Researcher: A helix tryptophan stands out at this site on the target, an ABM domain-containing protein from Cyanophyceae.

The target's sequence is MVIELLKCKVDPDLREQYLQLDAEVWTKALAECPGFLGKEVWLNPQETSEVILVIRWATKEQWKAIPDEFLNRIEQLFLQQMGRTYKIVESAEYQVYGDRLFP

The starting nanobody's sequence is QVQLVESGGGLVQAGGSLRLSCAASGSLSGVFEMGWYRQAPGKQRELVAAILRYGGTNYADSVKGRFTLSRDNAKNTVYLQMNSLKPEDTAVYYCNVNRNGEYWGQGTQVTVSS

Predicted structure:
Amino acid sequence: MVIELLKCKVDPDLREQYLQLDAEVWTKALAECPGFLGKEVWLNPQETSEVILVIRWATKEQWKAIPDEFLNRIEQLFLQQMGRTYKIVESAEYQVYGDRLFP
Amino acid sequence: QVQLVESGGGLVQAGGSLRLSCAASGSLSGVFEMGWYRQAPGKQRELVAAILRYGGTNYADSVKGRFTLSRDNAKNTVYLQMNSLKPEDTAVYYCNVNRNGEYWGQGTQVTVSS
């Protein structure tokens, strides 16, 4: 299992709108992709402009096999709705160690 | 850390064209966003055009249909093709890249004479 982590900076006044559209546009689209296992959103109580997206993928191969044209369409749709009110400030990939059921 | 070098600015008559180039010191793969901002004297810096990590494009309304952003990954270079230039396009143009940090070039002057 591979984790895709995205730290985003969003306009605090539009954070609720960002979260709703992220779920309706990005999360709904990615849920159709092979290998998507789920997505969490982490909020920082001390920094309202911070949104962390945590996406679980079954394999890196399935994650990276998503067609660029599909991702482009979703990105353009999201950008049309949100404009310049958000940006990604950090991206990281993690392998999960010991993610199996405990003995 | 990414170093950015702009080129292609200059003086041009209204209705003319220029092509700006932004050469990056490293691979542009994995960038979250890249593009161009501009700043005219006495005005705030504004977005001109940006391309996001999956190729989604965003243009300022004032340049839509006239300017085209593109990239050449083999050369690690971002281009801004500026057609049908107007005196209002006169500004310093800055290349911007966001990749686990935000990086700016030093700017290139574009002057459009009437």

Numbering is sequential along each chain, with no antibody scheme. Where does the nanobody sit?

Modeller: Its CDR2 lies against the target's helices, with the binder's Tyr54 touching that tryptophan, Trp26. CDR1 and CDR3 meet the target's strand from Lys87 to Ser91, and framework residues reach target Arg84 in a loop. All structures and binding effects here are computed estimates, with no experiment behind them.

Researcher: What does the swap G101R do in the binder's CDR3?

Modeller: It is computed to be strongly unfavorable. Gly101 grazes target Val89, whereas arginine finds no lasting partner. The binder's Asn100 also loses its hydrogen bond to the backbone of target Ser91, suggesting a disturbed loop. The start remains our working design.

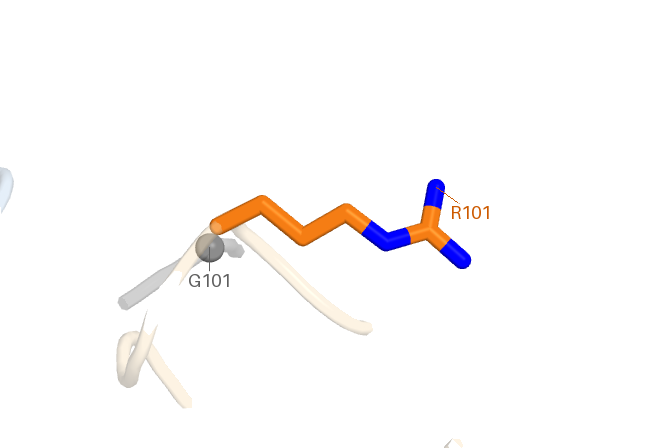
G101R is shown with no target residue near enough to draw; close-ups color old side chains gray, new ones orange and target residues blue. Here and below, any dashes link polar atoms that lie close in one sampled model; some don't hold up in repeat predictions, and the text doesn't count them.

Researcher: And G55V, in CDR2?

Modeller: That too is computed to be highly unfavorable. Gly55 hydrogen-bonds through its backbone to target Asn72 and Glu75, and with valine the nanobody has no reliable placement. This turn may need glycine's small size or backbone freedom.

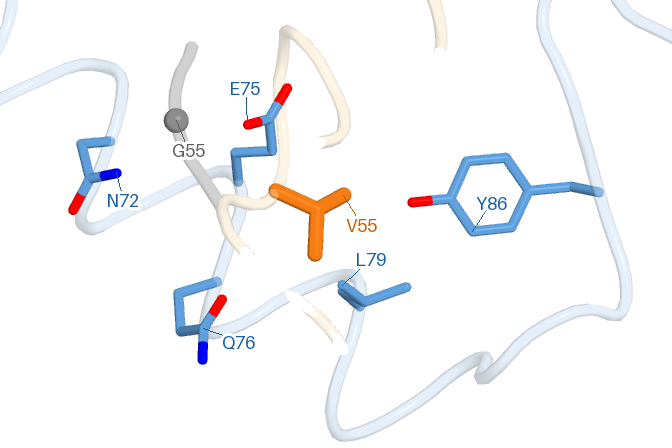
G55V is overlaid on the earlier pose, near target Asn72, Glu75, Gln76 and Leu79.

Researcher: What about F32Y in CDR1 with Y54W in CDR2?

Modeller: The pair is computed to be very unfavorable. Phe32 originally covers the target strand from Ile88 to Ser91, and Tyr54 nestles against target Trp26, Leu71 and Glu75. Afterward, no convincing complex emerges. The added hydroxyl or the larger ring may fit poorly, but their effects cannot be separated.

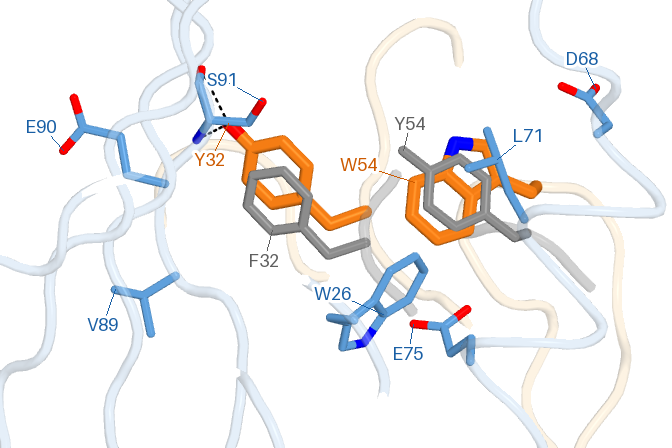
Y54W and F32Y appear with target Trp26, Leu71, Glu75 and Val89 to Ser91.

Researcher: How does R53S fare in CDR2?

Modeller: It is computed to be sharply unfavorable. Arg53 forms a salt bridge with target Glu4 and rests against target Leu6 and Ile88. Serine has neither the charge nor the reach, which probably explains why the pose becomes uncertain.

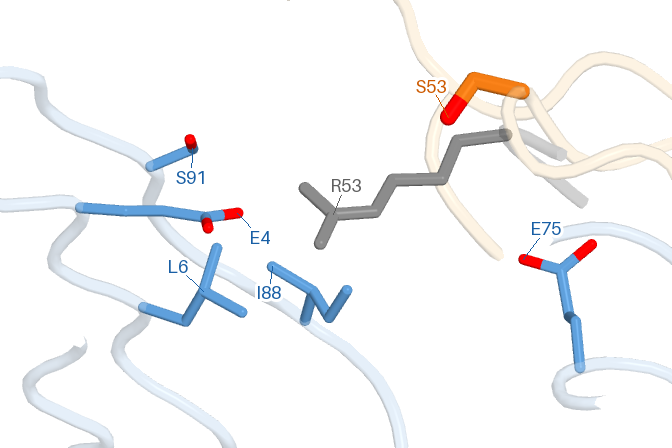
R53S is superimposed on the earlier pose, beside target Glu4, Leu6 and Ile88.

Researcher: What happens with N98V in CDR3?

Modeller: This swap is computed to be favorable and enters the working design. Asn98 hydrogen-bonds to the backbone of target Ile88; valine instead packs against target Val89, a natural nonpolar partner. The binder's Glu33 and Tyr37 also gain polar contacts with target Lys87, while its Phe32 trades target Val89 and Glu90 for Leu6. The benefit may come partly from this resettling.

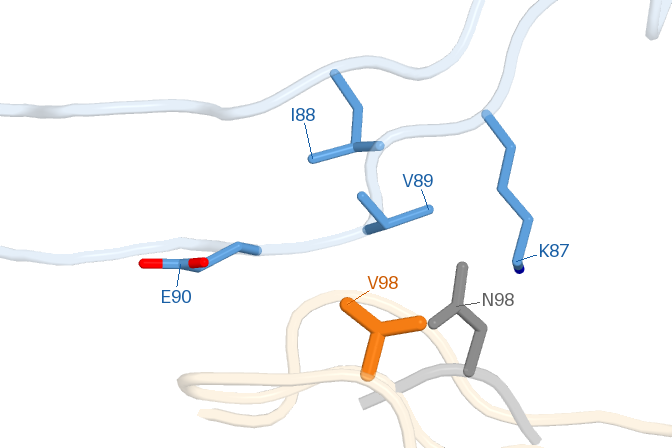
N98V is shown along the target strand from Lys87 to Glu90.

Researcher: And E33N, in CDR1?

Modeller: The effect is computed to be strongly unfavorable. Glu33 makes salt bridges with target Arg84 and Lys87, but the shorter, neutral asparagine only brushes Lys87 and Ile88. This basic patch seems to need an acidic partner.

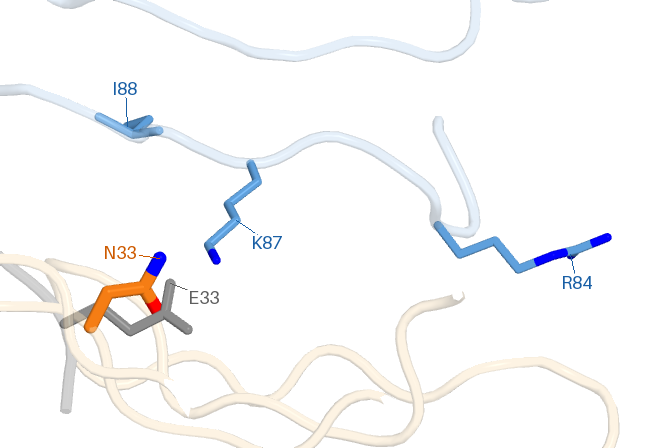
E33N appears with target Arg84, Lys87 and Ile88.

Researcher: Suppose we combine G56A in CDR2 with V98A in CDR3?

Modeller: That is computed to be roughly neutral, so the working design stands. Ala56 nestles against target Glu75 and Gln76, its backbone hydrogen bond moving from Asn72 to Glu75. Ala98 loses valine's contact with target Val89. Gains and losses may cancel.

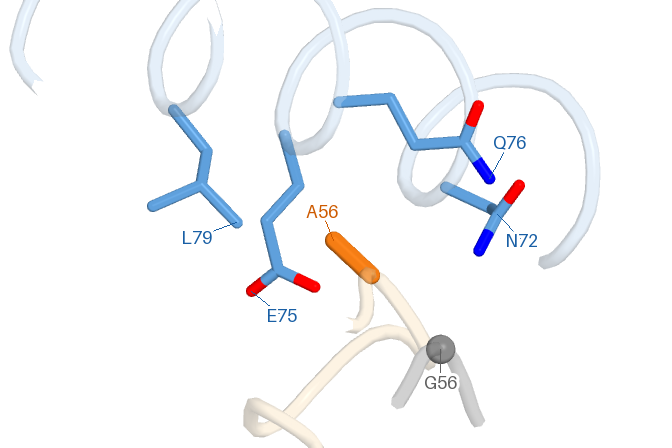
G56A is shown beside target Asn72, Glu75, Gln76 and Leu79.

Researcher: What about L52K, Y54D and N58D, all in CDR2?

Modeller: Together they are computed to be very unfavorable. Leu52 originally touches target Glu75, Tyr54 lies against target Trp26 and Leu71, and Asn58 meets target Arg84. The variant has no dependable pose. Charges may be costly to bury here, particularly an aspartate near Glu75, though no swap is isolated.

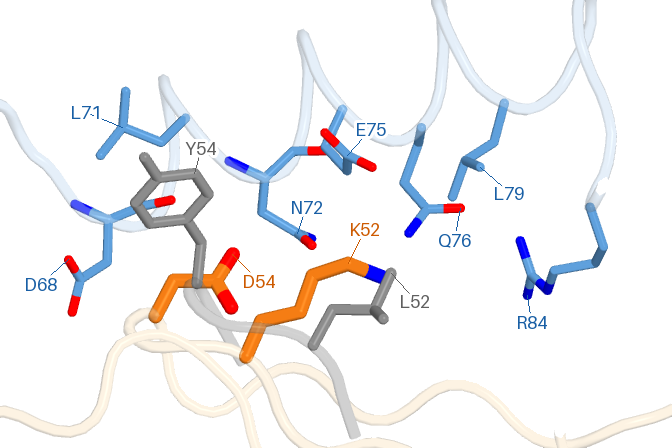
Y54D and L52K appear with target Leu71, Asn72, Glu75, Leu79 and Arg84.

Researcher: How do F32L in CDR1 and N58Y in CDR2 turn out?

Modeller: They are computed to be favorable, and both join the working design. Leu32 keeps target Ile88 and Ser91, releases Leu6, and picks up Val89 and Glu90. Tyr58 spans target Leu79 and Arg84, where asparagine touches only Arg84. A flexible leucine may suit the strand and a broad ring the helix end, but either could supply the gain.

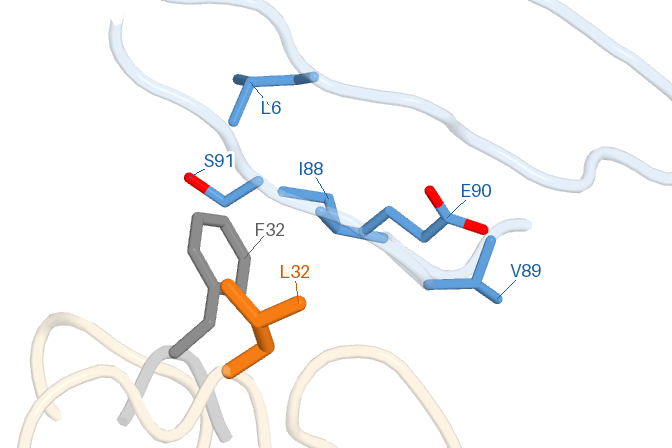
F32L is shown with target Leu6 and Ile88 to Ser91.

Researcher: And G55P in CDR2 with N100K in CDR3?

Modeller: This design is computed to be highly unfavorable. Pro55 touches target Asp68 and bonds through its backbone to Asn72, replacing glycine's bond to Glu75. The binder's Tyr54 loses both backbone bonds to that helix, and Lys100 lacks asparagine's bond to target Ser91. Proline, rigid and without an amide hydrogen, plausibly distorts the turn, though lysine may contribute.

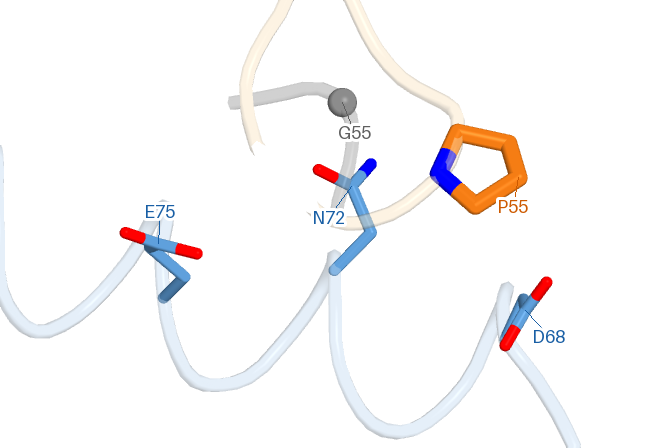
G55P appears beside target Asp68, Asn72 and Glu75.

Researcher: What do L52K, R53G and G56D do to CDR2?

Modeller: They are computed to be severely unfavorable. In the working design, Leu52 leans on target Glu75 and Leu79, Arg53 pairs with target Glu4, and Gly56 bonds to Glu75. No trustworthy pose survives. Losing arginine could suffice, given R53S, but the new charges may also hurt.

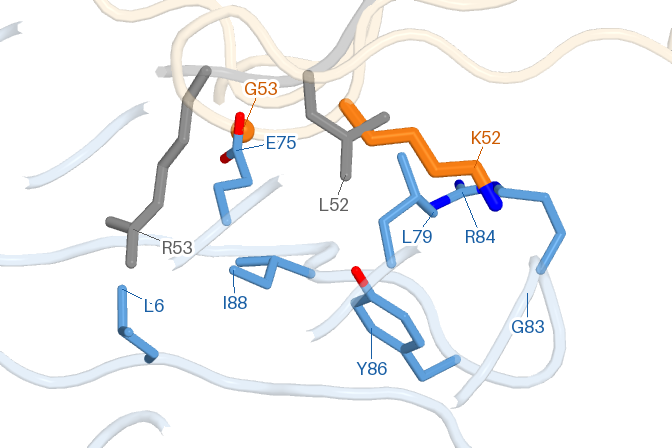
L52K and R53G are overlaid on the earlier pose, near target Leu6, Glu75, Leu79 and Ile88.

Researcher: What about R53Y in CDR2 with G101D in CDR3?

Modeller: The outcome is computed to be strongly unfavorable. Tyr53 retains the packing against target Leu6 and Ile88 and adds hydrogen bonds to Glu75 and Ser91, but the Glu4 salt bridge disappears. Asp101 loses glycine's faint touch on target Val89. Packing may be no substitute for charge at position 53, although aspartate could share the blame.

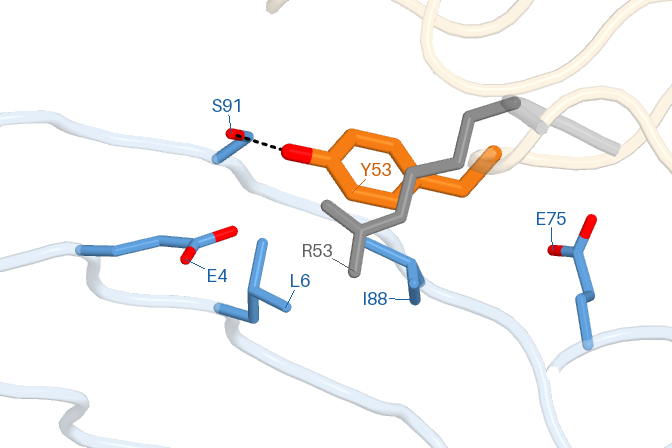
R53Y is shown with target Glu4, Leu6, Glu75, Ile88 and Ser91.

Researcher: And L28I and V31A in CDR1, together with G101R?

Modeller: The trio is computed to be favorable and is carried into the working design. Positions 28 and 31 make no persistent target contact before or after, and Arg101 merely skims target Val89 and Glu90. The binder's Arg53 and Arg99 gain backbone hydrogen bonds to target Glu75 and Ser91, respectively. Direct contacts at the swapped positions don't explain the gain. Since G101R alone is unfavorable in the starting design, its surroundings may matter.

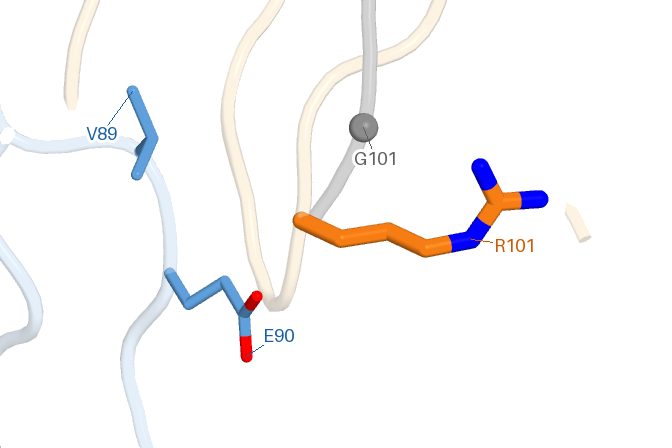
G101R appears near target Val89 and Glu90.

Researcher: How does G56Q in CDR2 fare with N100K?

Modeller: The pair is computed to be essentially neutral and isn't kept. Gln56 preserves the backbone bond to target Glu75, hydrogen-bonds to Asn72 and lies along the helix. Lys100 maintains a backbone-to-backbone bond with target Ser91, which needs no particular side chain. Extra contacts evidently need not improve predicted binding.

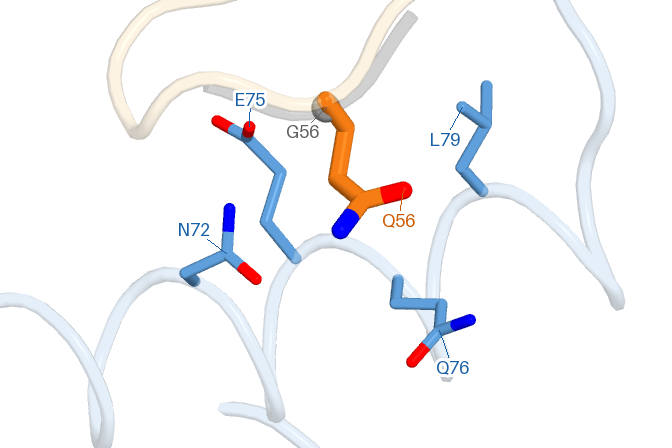
G56Q is shown with target Asn72, Glu75, Gln76 and Leu79.

Researcher: What about L32F, Y58G and N96D, one in each CDR?

Modeller: That combination is computed to be unfavorable. Phe32 adds contact with target Leu6, and Asp96 turns a hydrogen bond with target Lys87 into a salt bridge. However, Gly58 scarcely reaches target Arg84, where tyrosine packs. Losing that ring may outweigh the gains, though it isn't tested alone.

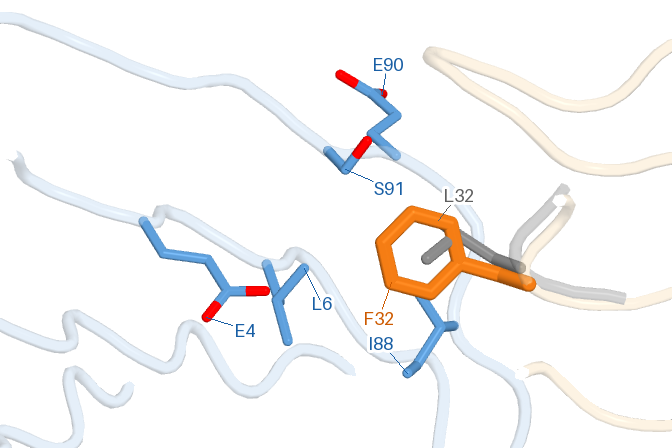
L32F appears with target Glu4, Leu6, Ile88, Glu90 and Ser91.

Researcher: And R53E in CDR2 with E102M in CDR3?

Modeller: These swaps are computed to be very unfavorable, leaving the pose unresolved. They remove the charges behind two salt bridges, Arg53 to target Glu4 and Glu102 to target Lys87. Glutamate at 53 would probably also repel Glu4.

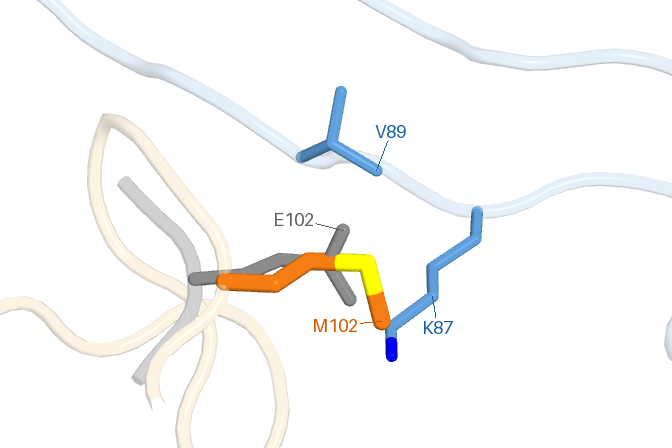
E102M is superimposed on the earlier pose, beside target Lys87 and Val89.

Researcher: What comes of G55L and Y58L in CDR2?

Modeller: They are computed to be strongly unfavorable. Leu55 lies against target Glu75, Gln76 and Leu79 but loses glycine's backbone bond, and the binder's Leu52 comes off the helix. Leu58 still touches target Arg84. Bulk at 55 may displace the loop, consistent with G55V, though the lost tyrosine could also matter.

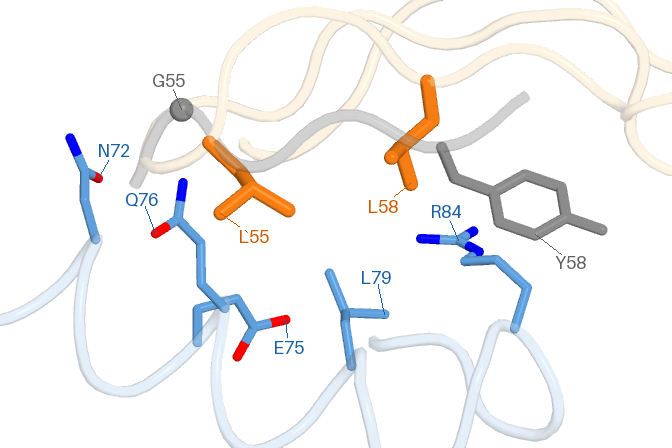
G55L and Y58L are shown with target Asn72, Glu75, Gln76, Leu79 and Arg84.

Researcher: Which design is best overall?

Modeller: The one carrying L28I, V31A, F32L, N58Y, N98V and G101R. It is computed to be far more favorable than the start, with a confidently modeled interface.

Its sequence is QVQLVESGGGLVQAGGSLRLSCAASGSISGALEMGWYRQAPGKQRELVAAILRYGGTYYADSVKGRFTLSRDNAKNTVYLQMNSLKPEDTAVYYCNVVRNREYWGQGTQVTVSS

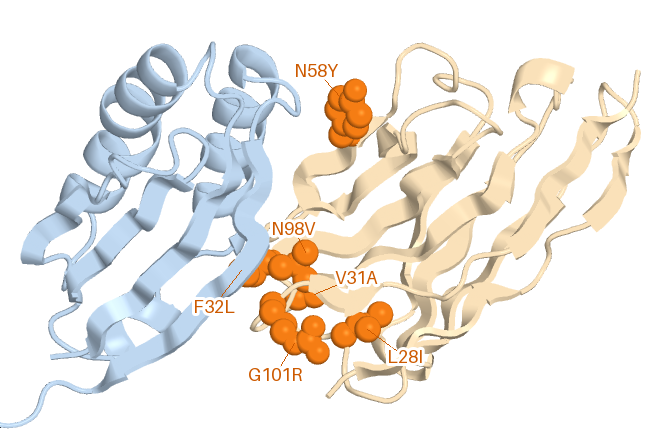
The final complex shows the target in pale blue, the binder in pale orange and side chains that differ from the start as orange spheres.

Researcher: So what does this target want from a binder?

Modeller: The predictions favor complementary charges: the binder's Arg53 facing target Glu4, its Glu33 facing target Arg84, and probably its Glu102 facing target Lys87. Along the target's helices, they favor Leu52 against Leu79, Tyr54 against Trp26 and Leu71, and glycine at 55, with the CDR2 backbone bonding to Asn72 and Glu75.

On the target's strand, the preferred design places modest nonpolar side chains, Leu32 against Ile88 and Val98 against Val89, while the CDR3 backbone bonds to Val89 and Ser91. Its Tyr58 covers target Arg84. The evidence for positions 32, 52, 54, 58 and 102 comes only from combined swaps.

Binder positions 56 and 100 appear more tolerant. The predictions argue against removing the charge at 33 or 53, putting bulk or rigidity at 55, and adding charges at 52 or 54.